The surface that this antibody Fv covered on its target, an RNase A-like domain-containing protein from Enterobacterales, centered on a helical stretch of mixed charged and hydrophobic residues, bordered by loops and a nearby strand. Every structure and outcome described here was computed, and none was measured.

Target sequence: MARHIGQTDEQMIARLGVPKAPARASTFYNIRHAELLISDALSVKGHQIESALKYMQPGSRLRLDHRFNISTGRYIDKGTTSFKKSFGLRVIIEAKKLGDKTYYIVTAYPVP

Starting design: VH: QVQLVQSGGGLVKPGGSLRLSCAASGFTFNNYIMSWIRQAPGKGLEWVSDINSIFGRIEYADFVKGRLTISRDNVKNSMYLHMNSLRVEDTAVYYCARERFGLDVWGQGTLVTVSA VL: EIVMTQSPGTLSLSPGETATLSCRASQMLEDDLVAWYQQRRGQAPRLLIYGASERATDTPDRFRGSGSGTDFILTISRLEPEDFAVYYCQYRNDYTLTFGQGTKLEIK

Structure prediction before any mutation:
């Protein structure tokens, strides 16, 4: 998550300039904003998460995509020069125990 | 209905202690950031503290100086403000609130009066 | 630390008029974490606007938030008697939550 919190334009451009760089770099505005977004998404998707975790093997992962009315952060696509505001969030969680409904947050980042 | 119901408060002498309580209902309490806001008589709103269970973060305003401690009990769906070494300037109505993208749910307020 | 400064301190208007309330940040804000609250006498505050311009649940459409950077505006069109109250802006940063000092909207 540190790569996705409060990153400057220069930091994000640098992430896109390495060999095998990702197709996009994105950042939350700051850590508190990231916490608010992630907390809300997990709350809204609570029943979905519980249902999925019921049958997930420990160590398996679930991708959660959620959209907001407010900006989630900024992003830039590889090969472009313009930063854009994002309104989507992706959260990756990992199951801890079968049937336990507990999980880890593996990562989270803004998406378009 | 989403609701925050407050209790605790009252009159104490300088140096005294109180515990304020905030009981939540109608939402998944442990997924939200919870905050304390205060308002001295005739004055504006002042943030005191917040707590986030998911990320384990607790923050305090600078004026707190270790005298006030926030806690939450996710089993009882309750948040507390433990107030110690109280001063006359701590006299205020204390509100608990839920934070989403603003403080979208507020308790009714609890008056704390610190007077000799 | 970021200071949110509201103006005017008091605004005297009549029902049916339009109120314009200002909130200025002491430095550029790149996020939209500005909120507006209404507080009627003897009541807890109520969230009206979040993210600078998004209306909260049950906020009438006559309340409109706007602005970015350092300058944020709450516009209240077609003032109703119940709109005469104190209004606060608020900013959330990494570690703190800061309120403006308030604007009292009073009946002329």
């Amino acid at each position: 998550m540190a790569r996705h919190i409060g990153q400057t334009d220069e930091q994000m451009i640098a992430r896109l300039g390495v060999p095998k760089a990702p197709a996009r770099a994105s950042t939350f505005y700051n850590i508190r904003h990231a916490e608010l977004l992630i907390s809300d998404a997990l709350s809204v998707k609570g029943h979905q998460i519980e249902s999925a975790l019921k049958y997930m093997q420990p160590g398996s992962r679930l991708r959660l995509d959620h959209r907001f009315n407010i900006s989630t952060g900024r992003y830039i696509d590889k090969g472009t020069t313009s930063f854009k505001k994002s309104f989507g969030l992706r959260v990756i969680i990992e199951a801890k125990k079968l049937g336990d409904k507990t999980y880890y947050i593996v990562t989270a980042y803004p998406v378009p | 209905q989403v609701q925050l119901v407050q209790s605790g408060g009252g009159l104490v002498k300088p140096g005294g202690s109180l515990r304020l309580s905030c009981a939540a209902s109608g939402f998944t309490f442990n997924n939200y950031i919870m905050s304390w806001i205060r308002q001295a008589p005739g004055k504006g709103l002042e943030w005191v503290s917040d707590i986030n269970s998911i990320f384990g973060r607790i923050e305090y305003a600078d004026f707190v100086k270790g005298r006030l401690t926030i806690s939450r009990d996710n089993v009882k769906n309750s948040m507390y403000l433990h107030m110690n070494s109280l001063r006359v300037e701590d006299t205020a109505v204390y509100y608990c609130a839920r934070e989403r993208f603003g403080l979208d749910v507020w308790g009714q307020g609890t008056l704390v009066t610190v007077s000799a | 630390e970021i200071v949110m400064t509201q103006s005017p301190g008091t605004l005297s208007l009549s029902p049916g008029e339009t109120a314009t309330l200002s909130c200025r940040a002491s430095q550029m804000l790149e996020d939209d974490l500005v909120a507006w609250y209404q507080q009627r006498r003897g009541q807890a505050p109520r969230l009206l606007i979040y993210g600078a311009s998004e209306r909260a649940t049950d906020t009438p459409d006559r309340f409109r938030g706007s602005g970015s950077g350092t300058d944020f505006i709450l516009t209240i069109s077609r003032l109703e008697p119940e709109d005469f109250a104190v209004y606060y802006c608020q900013y959330r940063n990494d570690y703190t939550l800061t309120f403006g000092q308030g604007t009292k909207l009073e009946i002329k």

Numbering is sequential along each chain. Binder residues carry the prefix VH or VL, and residues without a prefix belong to the target.

The first design combined VH Glu59Gln, VL Tyr50Ser and VL Asp94Tyr, and was predicted to impair binding. The small framework serine lost the tyrosine's contact with Ile70. In CDR-L3, VL Tyr94 rested against Ile31 but gave up the aspartate's hydrogen bond to that residue's backbone. VH position 59 stayed marginal, and the starting design remained the parent sequence.

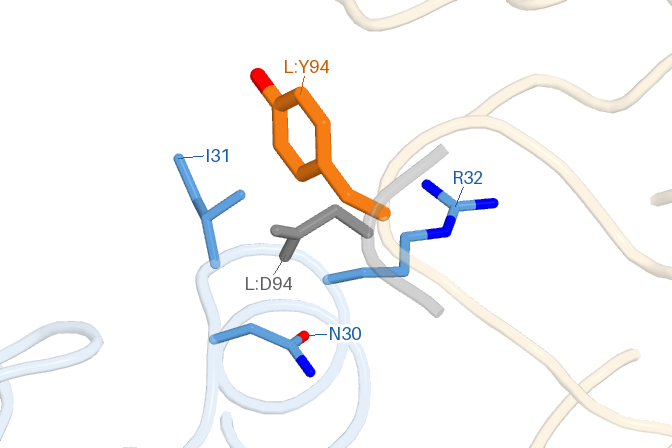
VL Asp94Tyr beside Asn30, Ile31 and Arg32, with the old side chain gray, the new one orange and target residues blue. The close-ups each come from a single predicted structure, whose polar contacts are dashed; the description keeps to bonds found in a majority of the models.

Pairing VH Glu99Tyr with VL Tyr50Ser was computed to be strongly unfavorable. The original residues had touched Leu36 and Ile70, respectively. No reliable complex emerged, so the cause could not be traced.

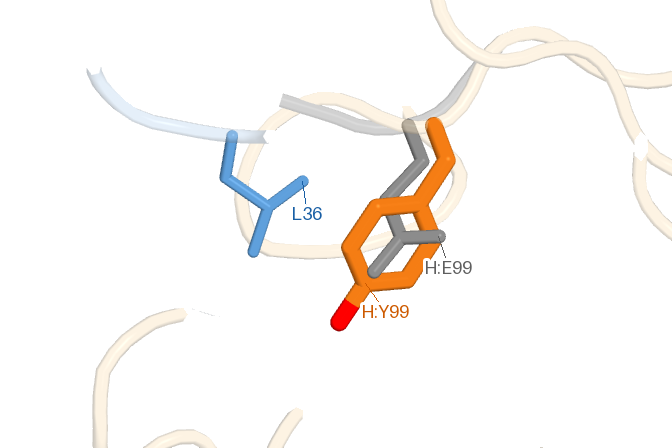
VH Glu99Tyr near Leu36.

VH Phe55Lys and VH Phe101Val together were predicted to be very harmful, leaving the binding mode uncertain. In CDR-H2, VH Phe55 had covered Glu35, Ile38 and Ile105, while VH Phe101 in CDR-H3 had spanned Leu36, Leu37, Asp40, Phe68 and Ile70. A charged chain and a small branched one probably replaced these broad nonpolar rings poorly.

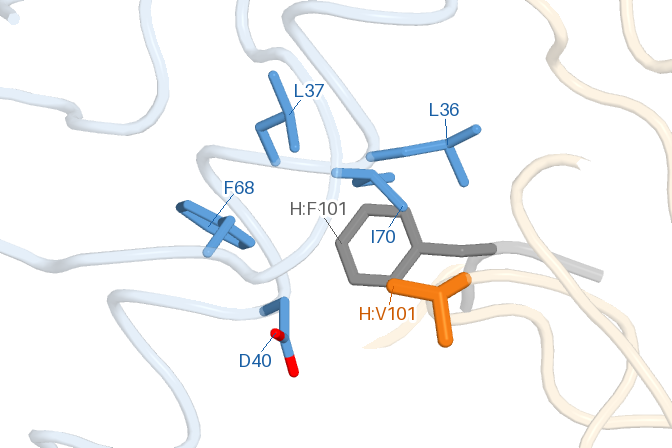
VH Phe101Val with Leu36, Leu37, Asp40, Phe68 and Ile70.

With VH Arg57Gln, VH Glu59Gln and VL Tyr50Trp, binding was predicted to be severely impaired. Neutral glutamine could not reproduce the salt bridge from VH Arg57, in CDR-H2, to Glu35. That loss may have contributed, although no dependable structure was available to check.

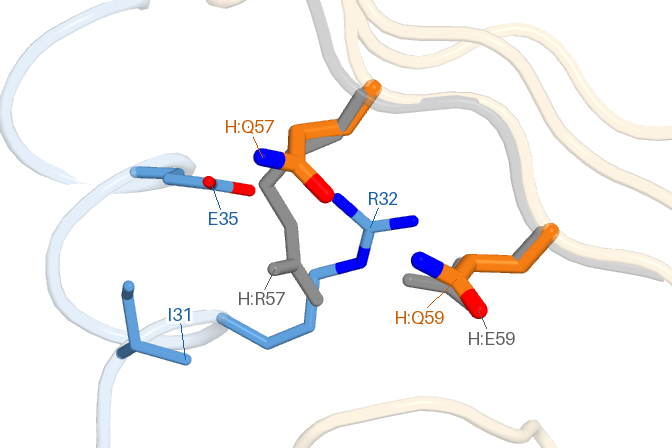
VH Arg57Gln and VH Glu59Gln near Ile31, Arg32 and Glu35.

The combination of VH Arg57Lys, VL Glu30Tyr and VL Asp94Ser was computed to be unfavorable. The lysine reached Glu35 without forming a salt bridge, and the serine lost both close contact with Asn30 and the hydrogen bond to the Ile31 backbone. VL position 30 only grazed Tyr29, before and after.

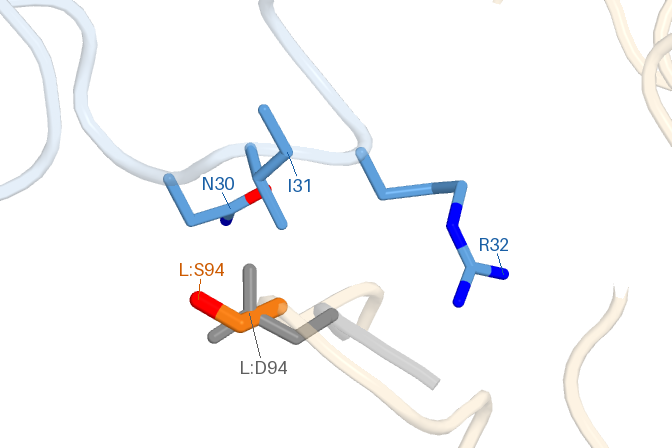
VL Asp94Ser beside Asn30, Ile31 and Arg32.

VH Arg57Lys, accompanied by VH Glu99Trp and VL Asn93Asp, was predicted to be harmless but no improvement, and was not kept. This time the lysine did pair with Glu35. The tryptophan preserved contact with Leu36, suggesting that VH position 99 could accommodate a large ring, while VL position 93 stayed peripheral.

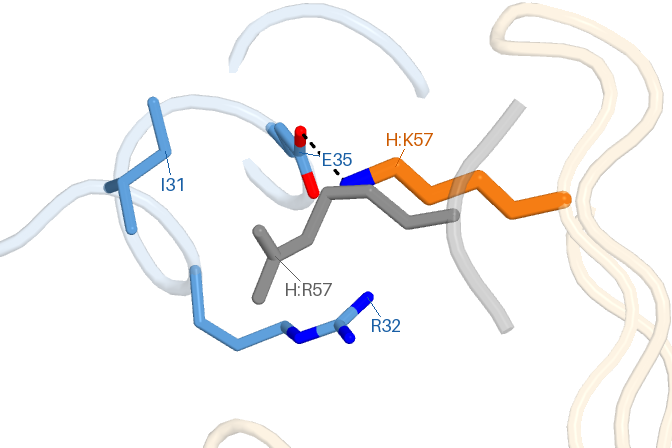
VH Arg57Lys near Ile31, Arg32 and Glu35.

A design carrying VH Asp50Asn, VH Arg100Asn and VL Glu30Tyr was computed to be highly unfavorable. It could not be placed reliably on the target. The VH edits removed the charges that had paired with Arg32 and Asp40, respectively, a plausible cause, though neither was tested alone.

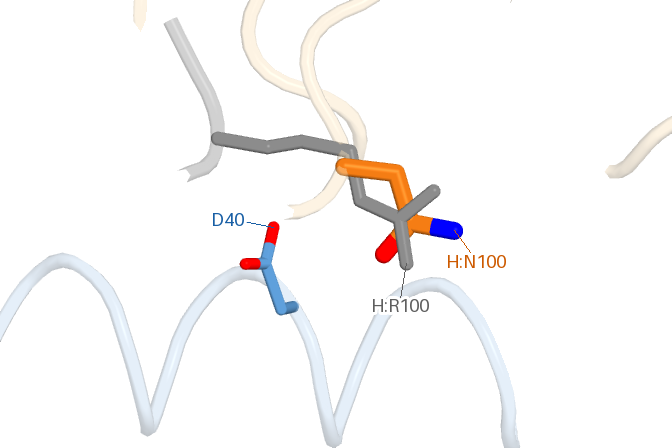
VH Arg100Asn near Asp40.

VH Arg57Tyr with VH Arg100Lys was predicted to be harmful. Lysine retained the CDR-H3 salt bridge to Asp40, whereas tyrosine lay across Ile31, Arg32 and Glu35 with no charge to offer the glutamate. Arg32 also switched partners, from VH Asp50 to VH Glu59. The added ring contact apparently did not offset the losses.

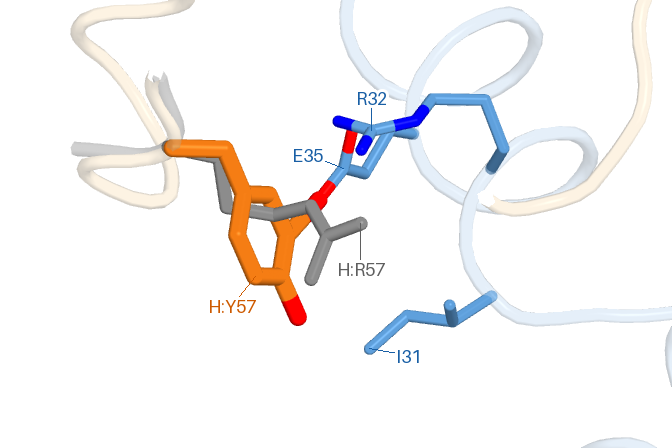
VH Arg57Tyr with Ile31, Arg32 and Glu35.

For VL Asp31Gly and VL Tyr50Trp, the predicted effect was neutral, and the parent sequence stood. Glycine surrendered the CDR-L1 hydrogen bond to Asn30 and most contact with Tyr29, while tryptophan took over the contact with Ile70. Either both edits were tolerated or their effects canceled.

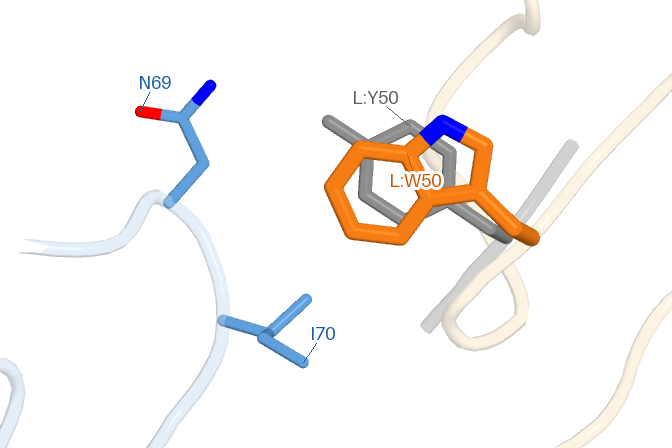
VL Tyr50Trp beside Asn69 and Ile70.

Introducing VH Arg100Trp and VL Leu33Arg was predicted to impair binding greatly, and no convincing complex was found. The former removed the positive partner of Asp40, and the latter put a charge where leucine had lain against His33. Either could have been responsible.

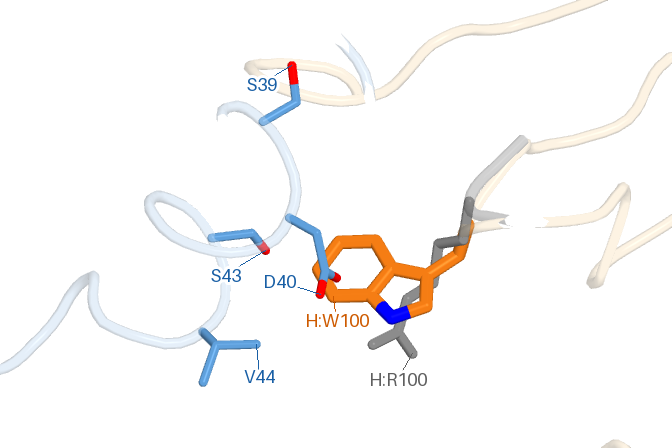
VH Arg100Trp, laid onto the parent sequence's pose, near Ser39, Asp40, Ser43 and Val44.

VH Phe55Lys, now paired with VH Phe101Asn, was computed to be strongly unfavorable. The binding mode was again unresolved. Small, polar asparagine seemed ill suited to the patch around Leu36, Leu37, Phe68 and Ile70, but the lysine shared with the earlier design prevented assigning the loss to either position.

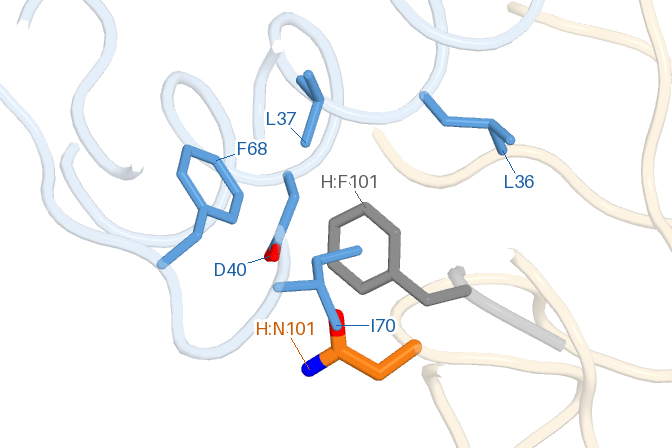
VH Phe101Asn with Leu36, Leu37, Asp40, Phe68 and Ile70.

VH Ile54Leu and VL Thr96Gly were predicted to improve binding, and both entered the parent sequence. The CDR-H2 leucine kept the contact with Ser39 and also reached Leu42, perhaps because it branches farther from the backbone than isoleucine. Neither residue at VL position 96 engaged the target consistently, although an indirect effect on CDR-L3 remained possible.

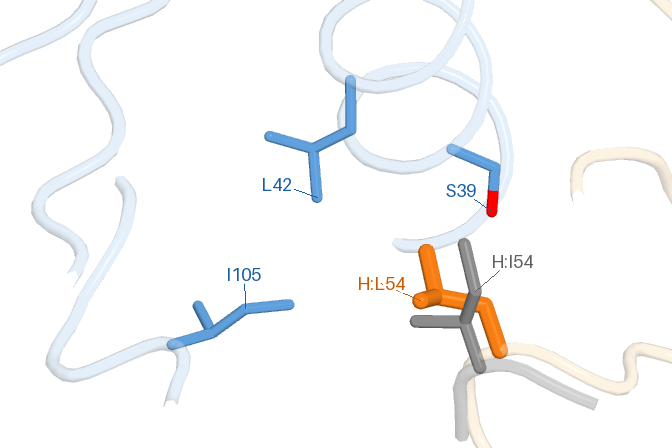
VH Ile54Leu near Ser39, Leu42 and Ile105.

On this background, VH Arg57Val with VL Gly51Asp was predicted to be very harmful. No trustworthy structure resulted. Valine had neither the length nor the charge to pair with Glu35, and the CDR-L2 aspartate introduced a charge near hydrophobic Ile70, which glycine had only brushed.

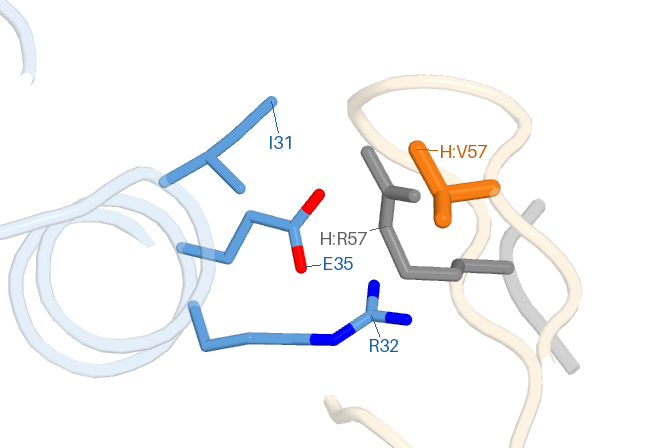
VH Arg57Val near Ile31, Arg32 and Glu35.

The edits VH Glu59Ser and VH Arg100Leu were computed to be unfavorable. Serine gained a hydrogen bond to Arg32, but leucine merely rested against Asp40, where arginine had formed a salt bridge. The complex survived without that charge pair, though its loss probably outweighed the new bond.

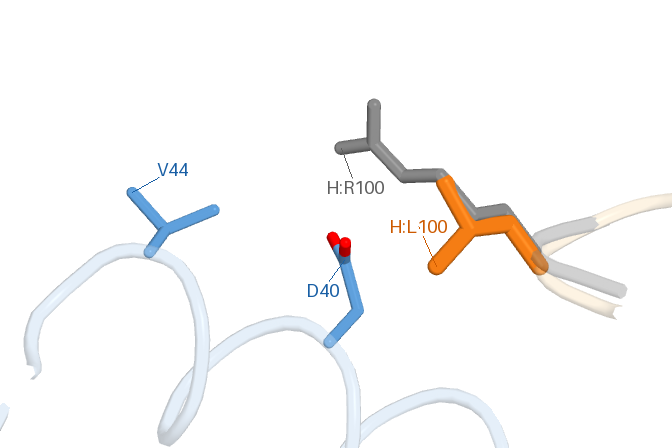
VH Arg100Leu near Asp40 and Val44.

Together, VL Glu30Tyr, VL Glu54Asn and VL Arg92Tyr were predicted to be helpful, and all were carried forward. In CDR-L3, VL Arg92 had touched Leu36 but placed a like charge beside Arg32. Tyrosine removed that charge, lay against Arg32, His33 and Leu36, and hydrogen-bonded to His33. Arg32 also gained a salt bridge with VH Glu99. Since the other edits loosened contacts with Tyr29 and Asn69, VL Tyr92 was the likeliest contributor, although it was not isolated.

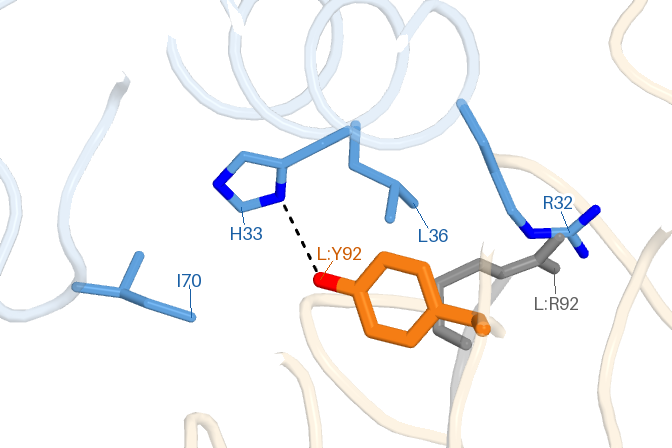
VL Arg92Tyr with Arg32, His33, Leu36 and Ile70.

Adding VH Thr28Tyr, VH Phe55Met and VL Gly96Leu was predicted to impair binding. The CDR-H1 tyrosine reached Gly46, His47 and Glu50, forming a hydrogen bond with the glutamate. Methionine, however, kept only Glu35 and lost Ile38 and Ile105, and VL Leu96 made no lasting contact. New contacts at the rim apparently failed to compensate for the lost hydrophobic ones.

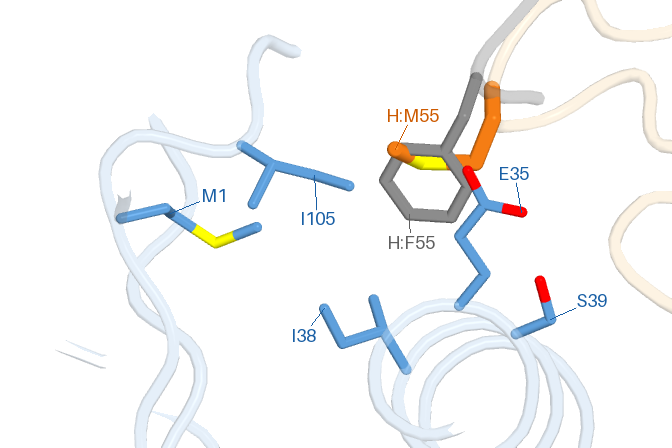
VH Phe55Met near Glu35, Ile38, Ser39 and Ile105.

The design with VH Tyr32His, VH Ile33Arg and VL Tyr95Lys was computed to be favorable and became the parent sequence. In CDR-H1, arginine preserved the isoleucine's contact with Leu36 and added a salt bridge to Glu35, despite lying close to Arg32. Histidine gave up the tyrosine's hydrogen bonds to Asp40 and Ser43, VL Asp94 lost its bonds to the target backbone, and VL position 95 remained out of steady contact. The new salt bridge may explain the gain, but the edits were not separated.

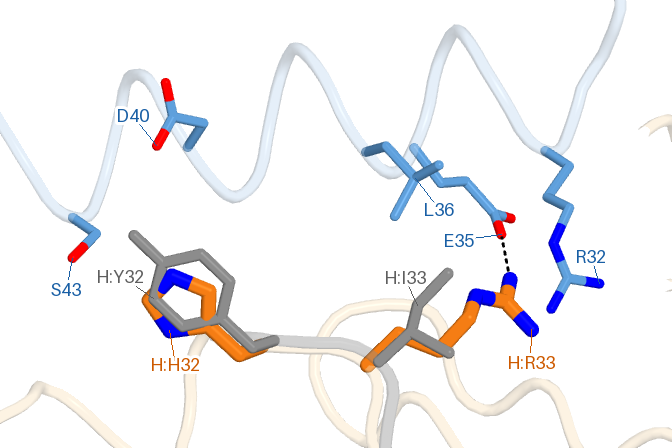
VH Ile33Arg and VH Tyr32His with Arg32, Glu35, Leu36, Asp40 and Ser43.

This design was the best overall, with a confidently modeled interface and predicted binding far better than at the start. It carried VH Tyr32His, Ile33Arg and Ile54Leu, together with VL Glu30Tyr, Glu54Asn, Arg92Tyr, Tyr95Lys and Thr96Gly.

Final design: VH: QVQLVQSGGGLVKPGGSLRLSCAASGFTFNNHRMSWIRQAPGKGLEWVSDINSLFGRIEYADFVKGRLTISRDNVKNSMYLHMNSLRVEDTAVYYCARERFGLDVWGQGTLVTVSA VL: EIVMTQSPGTLSLSPGETATLSCRASQMLYDDLVAWYQQRRGQAPRLLIYGASNRATDTPDRFRGSGSGTDFILTISRLEPEDFAVYYCQYYNDKGLTFGQGTKLEIK

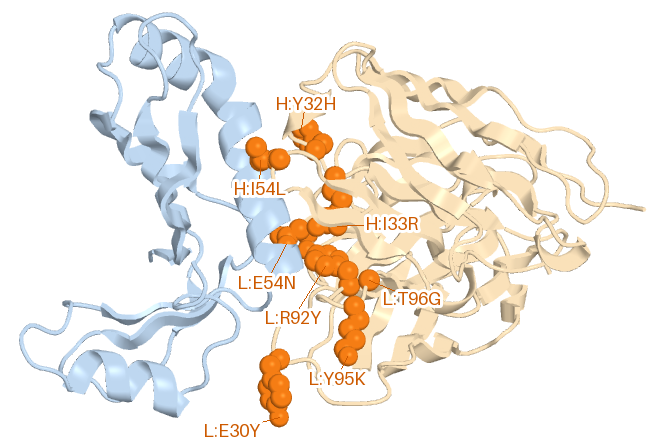
The whole final complex, with the target pale blue, the binder pale orange and side chains that differ from the start as orange spheres.

For this target, the predictions favored hydrophobic cover of the helix and its neighbors, combined with matched charges. Phenylalanine suited VH position 101, over Leu36, Leu37, Phe68 and Ile70, and VH position 55, over Ile38 and Ile105. Leucine fitted VH position 54 beside Ser39, an aromatic ring at VL position 50 covered Ile70, and tyrosine at VL position 92 engaged His33. The preferred design met Glu35 with arginines at VH positions 33 and 57, Asp40 with VH Arg100, and Arg32 with VH Asp50 and VH Glu99. With the caveat that edits were always tested in groups, the predictions argued against replacing the phenylalanines with smaller, flexible or charged side chains, removing the positive charge at VH position 57 or 100, or trading central contacts for peripheral ones.